The target was a DUF1934 domain-containing protein from Fructilactobacillus.

Target sequence: MENEKKYQIIHVTVETKITQDGETETHDFSEEGQLVEINDLMYVRYLEHLDQQETPVTFKITDDKHVRLTRKAANDLMLDFVEGEKTKNHYQTPYGRMEIGALAQKVDVEVEHGAPKGHIFVDYALYSNNEKVGDYQIKLHFSL

Starting minibinder sequence: LEEREPGDFTAAEVREVMRGAYPDDPAFAERDFRALMDLRRRDPGSERFDALLFAYFLRAYARV

In silico complex, binder last:
Amino acid sequence: MENEKKYQIIHVTVETKITQDGETETHDFSEEGQLVEINDLMYVRYLEHLDQQETPVTFKITDDKHVRLTRKAANDLMLDFVEGEKTKNHYQTPYGRMEIGALAQKVDVEVEHGAPKGHIFVDYALYSNNEKVGDYQIKLHFSL
Amino acid sequence: LEEREPGDFTAAEVREVMRGAYPDDPAFAERDFRALMDLRRRDPGSERFDALLFAYFLRAYARV
Repeated sequence: MENEKKYQIIHVTVETKITQDGETETHDFSEEGQLVEINDLMYVRYLEHLDQQETPVTFKITDDKHVRLTRKAANDLMLDFVEGEKTKNHYQTPYGRMEIGALAQKVDVEVEHGAPKGHIFVDYALYSNNEKVGDYQIKLHFSL
Repeated sequence: LEEREPGDFTAAEVREVMRGAYPDDPAFAERDFRALMDLRRRDPGSERFDALLFAYFLRAYARV
């Protein structure tokens, strides 16, 4: 089996919207990142720089309705977004590992390989068992 | 670390989460801490307590 790793330097812009307990926050940032292809899977990677901290972030694109977000900091977060499905995920904290449900109501992925440019849009809700934690939105664009 | 449920957190642990969620506003963190502990006292085992605490976890540890 051949493993071929190809990558391109990209400019990534991200807008996230968080609505919890009736309050909404929006976060916007831009980073230099990488579009990586490994065995027909595409990955968007960047280091998020906030408050003098660096957090590795990876979006693994399985298809246009299936994306996995990984944030690797002192606490790892992995969320598997499959449009229309409630996935079971784990969140590591200083106080223990906790299960969290992720229901993605919308997953919209577009990648133009030759450019490259594209976007990853996800609307989702998080659940602790059957109780909604909040509603969230990710809007990621990338280009040269 | 072992798997934990939010309802199993001590008051001290909950307070530290609230401080992490609002590092620049300790009075706001204390207000929300007291409200959350009042909820657990009134309704032990509340799923609403669990979801709210988890939302504060995300603010404290999934966002800078």

Nothing was measured in the laboratory: every structure and outcome was a computed prediction.

The first variant carried L1M, at the tip of the binder's N-terminal loop, where leucine only grazed target Q92, T93, G96 and R97. When this replacement was introduced into the starting design, predicted binding was essentially unchanged. Methionine rested against target G96, while binder F54 lost its contact with target Y91. The starting design remained the parent, the best design so far and the basis for the next variant.

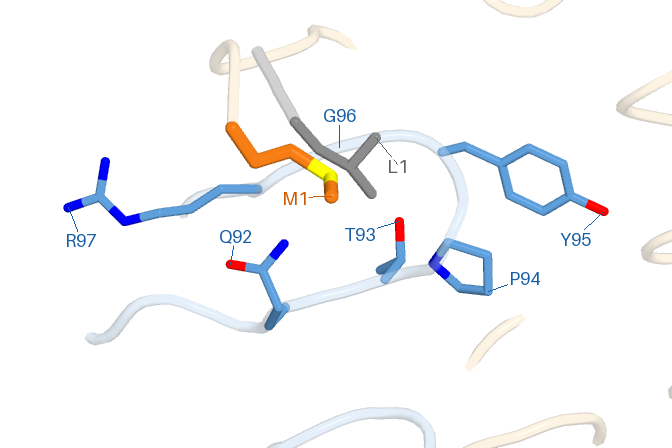
L1M beside target residues Q92 to R97, with the old side chain in gray, the new one in orange and the target's residues in blue. In every panel, a dashed line is a polar contact in that particular model; a bond that most other predictions lack is treated as absent in the text.

D50N was examined next, removing a negative charge from helix 3 where aspartate lay at the edge of target S128. Modelled binding was unaffected. Asparagine stayed just as peripheral, which may explain the tolerance. Elsewhere, binder R48 gained a salt bridge to target D21, and binder E47 no longer sat near the like charge of target E131, but neither change brought a clear benefit.

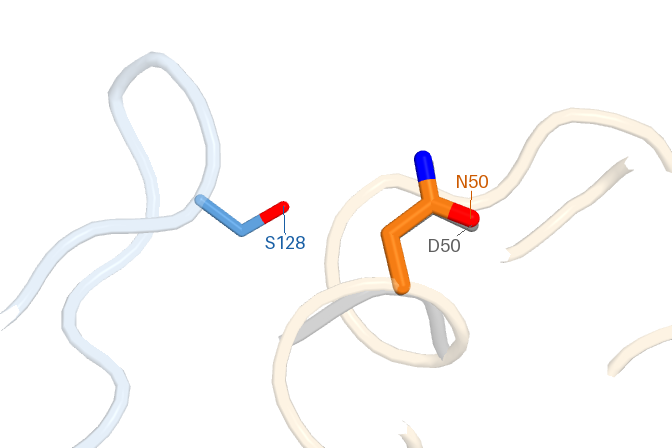
D50N shown with target S128.

A62W placed a large indole in helix 3, where alanine had contacted target Y91 and hydrogen-bonded through its backbone to target R71. The variant was predicted to associate as readily as the parent. Tryptophan kept the bond and lay against target R71 and L77 instead of Y91, while binder Y61 added a backbone bond to that arginine. The site apparently had room for bulk without rewarding it.

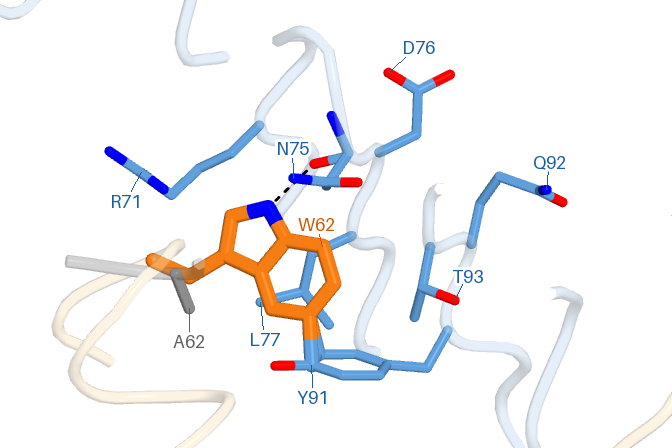
A62W among target residues including R71, L77 and Y91.

In helix 3, L58 made only glancing contact with target Q20, L126, V133 and Y136. With L58I, the binder was computed to be on par with the parent. Isoleucine settled against target L126, and the salt bridge from binder R48 to target D21 appeared again. The two hydrophobic isomers seemed to serve about equally well.

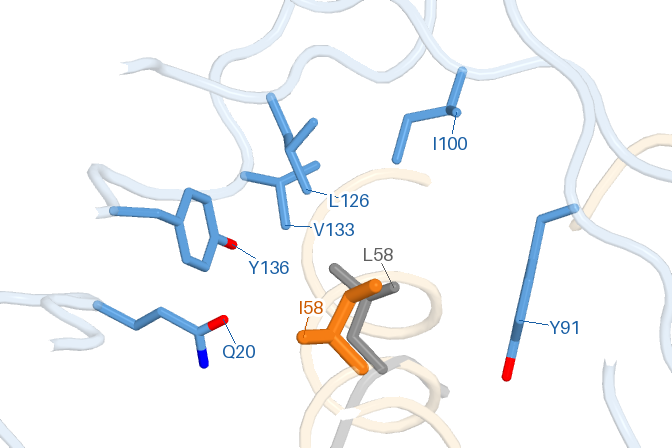
L58I with target Q20, Y91, I100, L126, V133 and Y136.

V64I lengthened the binder's C-terminal residue, which had no consistent contact with the target. Introducing it produced no shift in predicted binding. Isoleucine reached target Y136, but a contact made by a possibly mobile chain end may have been worth little.

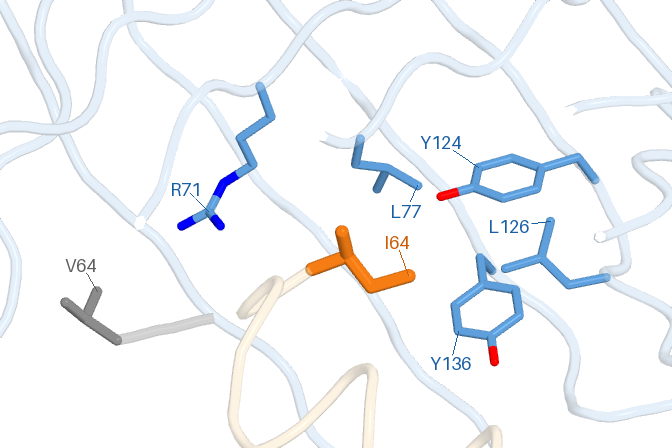
V64I near target L77, L126 and Y136, with the old binder laid onto the new pose.

E16, in binder helix 1, only brushed Y95 in a target loop. When E16H was introduced into the parent, modelled binding stayed about the same. Histidine leaned against the tyrosine, but this closer contact apparently offered no net advantage over glutamate. None of the replacements so far was kept.

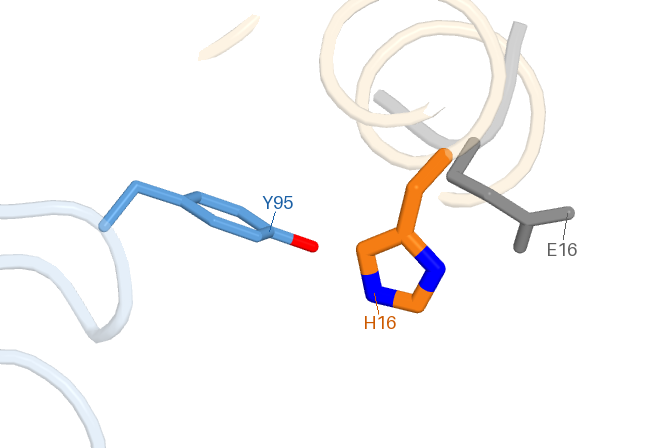
E16H next to target Y95.

The next variant examined F57L in helix 3, where phenylalanine contacted target Y91, T93, Y95 and M98. Predicted binding was enhanced. Leucine retained the contacts with target Y95 and M98, and its backbone formed a hydrogen bond to target Y91. A smaller hydrophobic side chain may have let the helix sit at a better distance for that bond. F57L was carried forward in the new parent.

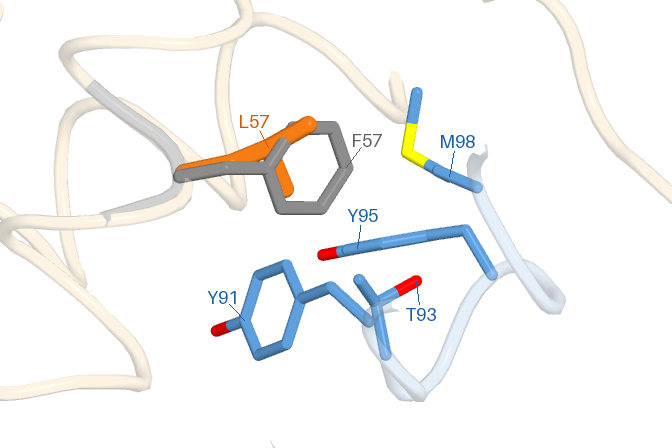
F57L among target Y91, T93, Y95 and M98.

F54Y added a hydroxyl to a helix 3 ring that touched target Y91, M98, E99, I100 and V133. This variant was expected to associate about as readily as the parent, and was not kept. Tyrosine hydrogen-bonded to the backbone of target E99 and exchanged target I100 for S128, while the bond from binder L57 to target Y91 disappeared. The gains and losses may have cancelled.

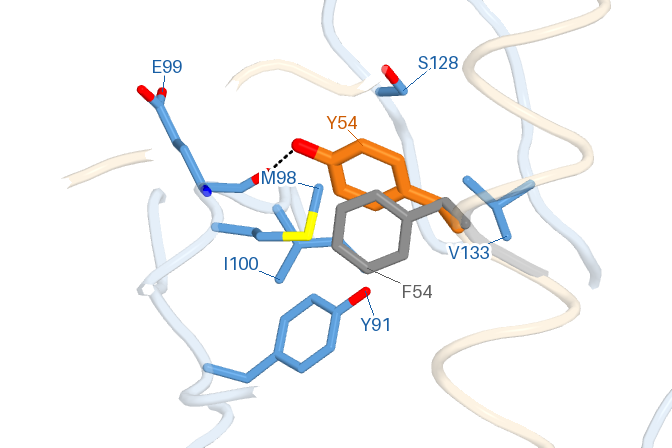
F54Y with target Y91, M98, E99, I100, S128 and V133.

L57I altered the leucine that touched target Y95 and M98 and bonded to target Y91. The result was predicted to be a poorer binder than the parent. Isoleucine contacted target Y91 and M98 but lost both the hydrogen bond and the Y95 contact. Branching next to the backbone probably fitted this site less well, even at equal size, and leucine was retained.

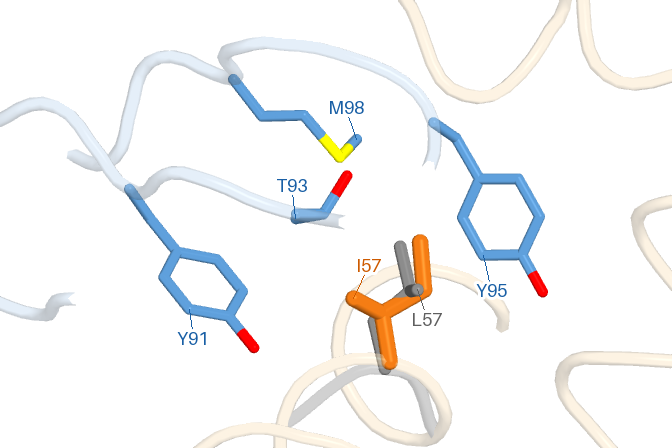
L57I among target Y91, T93, Y95 and M98.

F54R put a positive charge where phenylalanine met the largely nonpolar patch around target Y91, M98, I100 and V133. Introducing it brought a decline in computed binding. Arginine turned to the polar target residues S128 and N129. Although binder L58 and Y61 gained contacts, binder R4 lost its hydrogen bonds to target Y95 and R97, and binder P6 left target M98. The patch probably could not accommodate a charge, and the disturbance seemed to spread to the N-terminal loop.

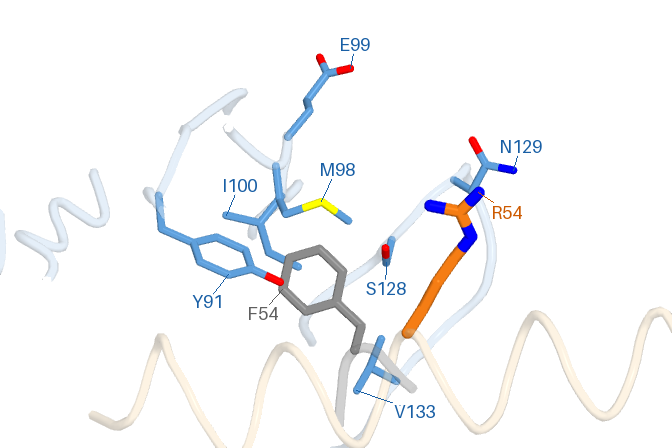
F54R with target residues including M98, I100, S128, N129 and V133.

In that loop, binder E2 formed a backbone-to-backbone hydrogen bond with target R97. When E2P was introduced into the parent, predicted binding improved. The bond persisted, as it can through a proline carbonyl. Binder L1 and L57 gained contacts with target G96 and T93, respectively, and binder A62 made a backbone bond to target R71. Proline restricts backbone rotation and may have held the loop in a suitable shape. E2P joined F57L in the parent.

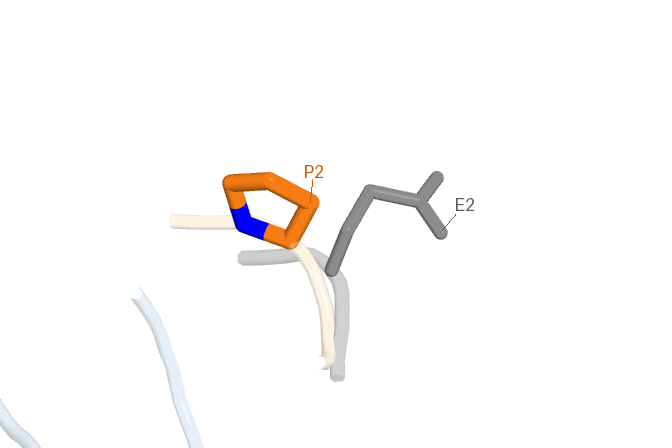
E2P, with no target residue close enough to be drawn.

L1M was then examined in this new background, where leucine rested against target G96. Modelled binding was unaffected, and leucine stayed. Methionine gave up that contact and only skimmed target R97. Similar results in two parents suggested that the choice between these side chains mattered little.

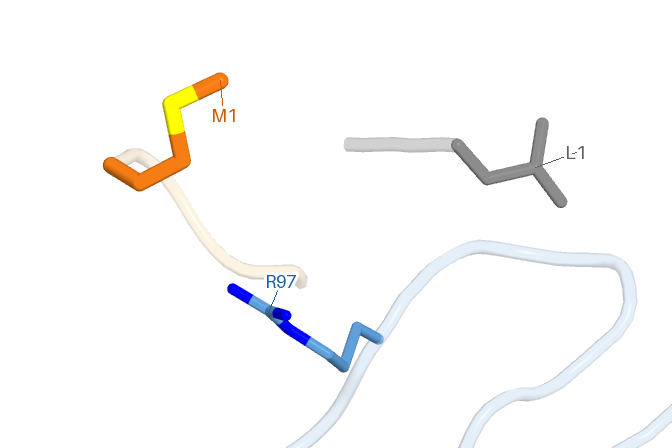
L1M near target R97, with the old binder laid onto the new pose.

E13I made a helix 1 position hydrophobic where glutamate had lain against target Y95. The variant was predicted to associate far less readily than the parent. Isoleucine still touched the tyrosine, and binder V64 gained target L77, but the N-terminal loop suffered: binder L1 left target G96, and binder P2 and R4 lost hydrogen bonds to target R97 and Y95, respectively. Glutamate may have helped to position this loop indirectly.

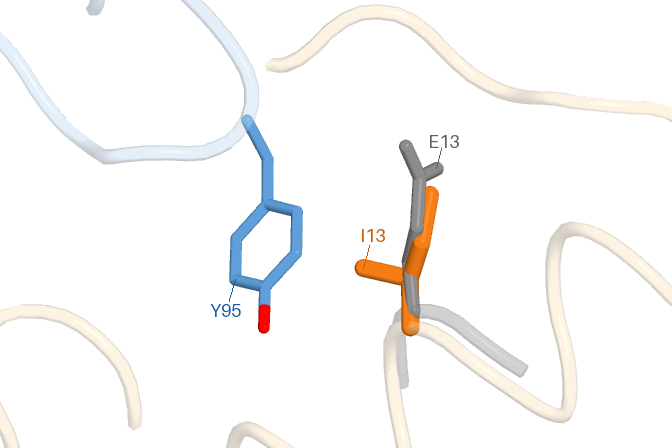
E13I beside target Y95.

A55, in binder helix 3, sat against target Q20. With A55N, the design was computed to be a poorer binder than the parent. Asparagine contacted target V133 and hydrogen-bonded to its backbone, and the binder's C-terminus made new contacts. However, binder A51 lost target V133, binder F54 lost target M98, and the salt bridge from binder R59 to target E25 broke. Accommodating the larger, polar side chain probably shifted the helix at a cost the new bond could not repay.

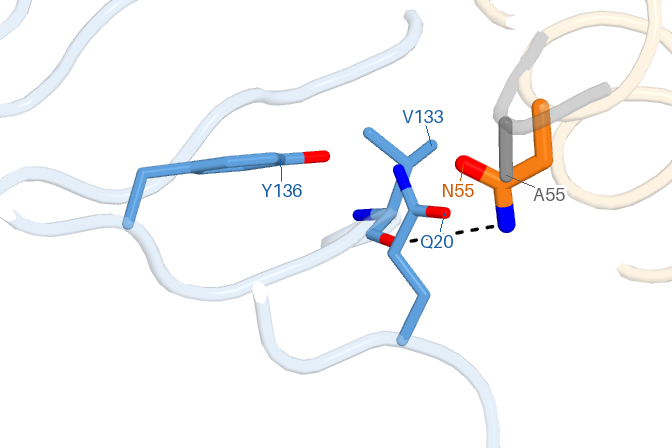
A55N with target Q20, V133 and Y136.

E16Y placed a large aromatic ring in helix 1, where glutamate made only slight contact with target Y95. Introducing it caused a steep decline in predicted binding. The new tyrosine engaged that residue no more closely, while binder R4 lost its contact with target G96 and binder A51 lost target V133. These modest changes did not explain the size of the effect, especially as histidine had been tolerated in an earlier parent.

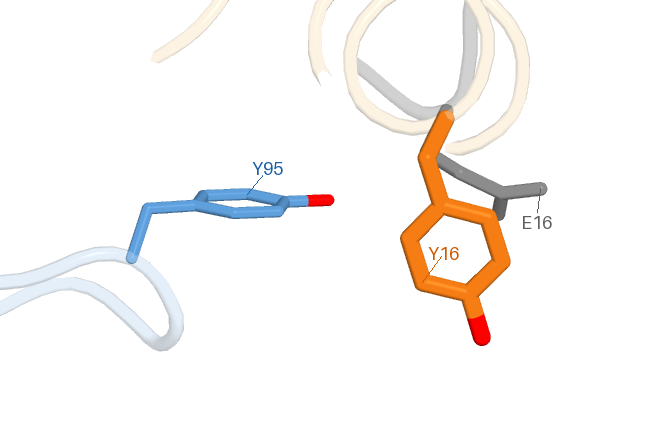
E16Y beside target Y95.

Binder R4, in the N-terminal loop, hydrogen-bonded to the backbone of target Y95, lay against target G96 and paired backbone to backbone with target R97. When the charge reversal R4E was introduced, predicted binding was greatly weakened. The variant could not be placed reliably on the target, so its contacts were unknown. Glutamate cannot donate hydrogen bonds as the arginine side chain does, and the loop may have lost an anchor. The parent remained E2P/F57L.

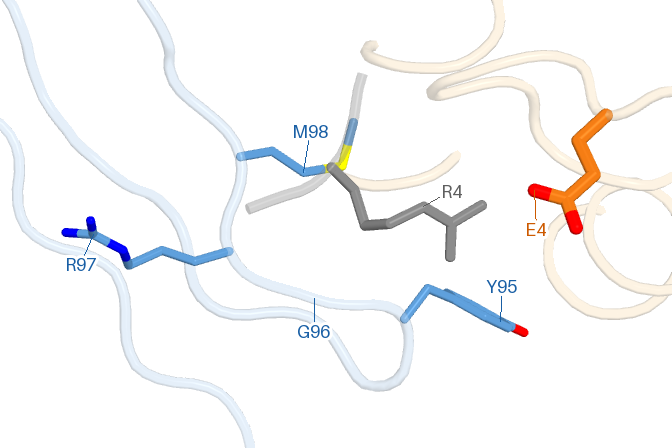
R4E with target Y95, G96, R97 and M98, the variant laid onto the parent's pose.

F54V was examined in helix 3, where the parent's phenylalanine contacted target M98, I100, S128 and V133. Predicted binding was greatly enhanced, and the replacement was kept. Valine touched only target V133, binder L57 lost target M98, and binder R63 gained a backbone hydrogen bond to target R71. These contacts alone did not account for so large a gain. Since tyrosine had been neutral and arginine harmful, a plausible inference was that a compact, nonpolar side chain suited the patch while letting the helix seat more comfortably.

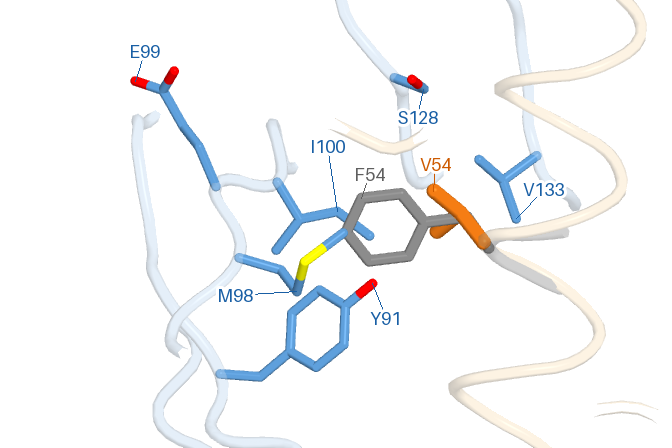
F54V with target Y91, M98, E99, I100, S128 and V133.

The best design overall was E2P/F54V/F57L, which had a confidently modelled interface and was predicted to bind far better than the starting design.

Final sequence: LPEREPGDFTAAEVREVMRGAYPDDPAFAERDFRALMDLRRRDPGSERFDALLVAYLLRAYARV

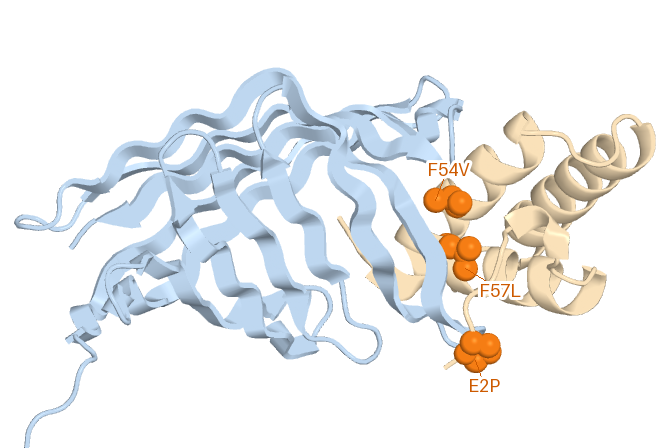
The whole final complex, with the target in pale blue, the binder in pale orange and the side chains that differ from the start as orange spheres.

Taken together, the predictions favored a binder that held the target's Y95 to M98 segment from several sides. In the binder's N-terminal loop, this meant proline at position 2 and arginine at position 4, both bonded to the backbone of target R97, with binder P6 and F9 offering nonpolar surface to target M98. In helix 1, glutamate was preferred to isoleucine at position 13 and to tyrosine at position 16. Both glutamates met target Y95 in the final model, E16 through a hydrogen bond.

Along helix 3, the predictions favored modest aliphatic side chains over phenylalanine: valine at position 54 against target V133, and leucine at position 57 against target T93 and Y95. Alanine suited position 55. In the final model, binder L58 covered target Y91 and I100, binder Y61 hydrogen-bonded to target Y95, and binder R48 and R59 formed salt bridges with target D21 and E25, although that tyrosine and those arginines were never replaced. Binder positions 1, 50, 58, 62 and 64 tolerated the replacements tried. The changes to avoid, as modelled, were charge reversal at position 4, isoleucine at 13 or 57, tyrosine at 16, arginine at 54 and asparagine at 55.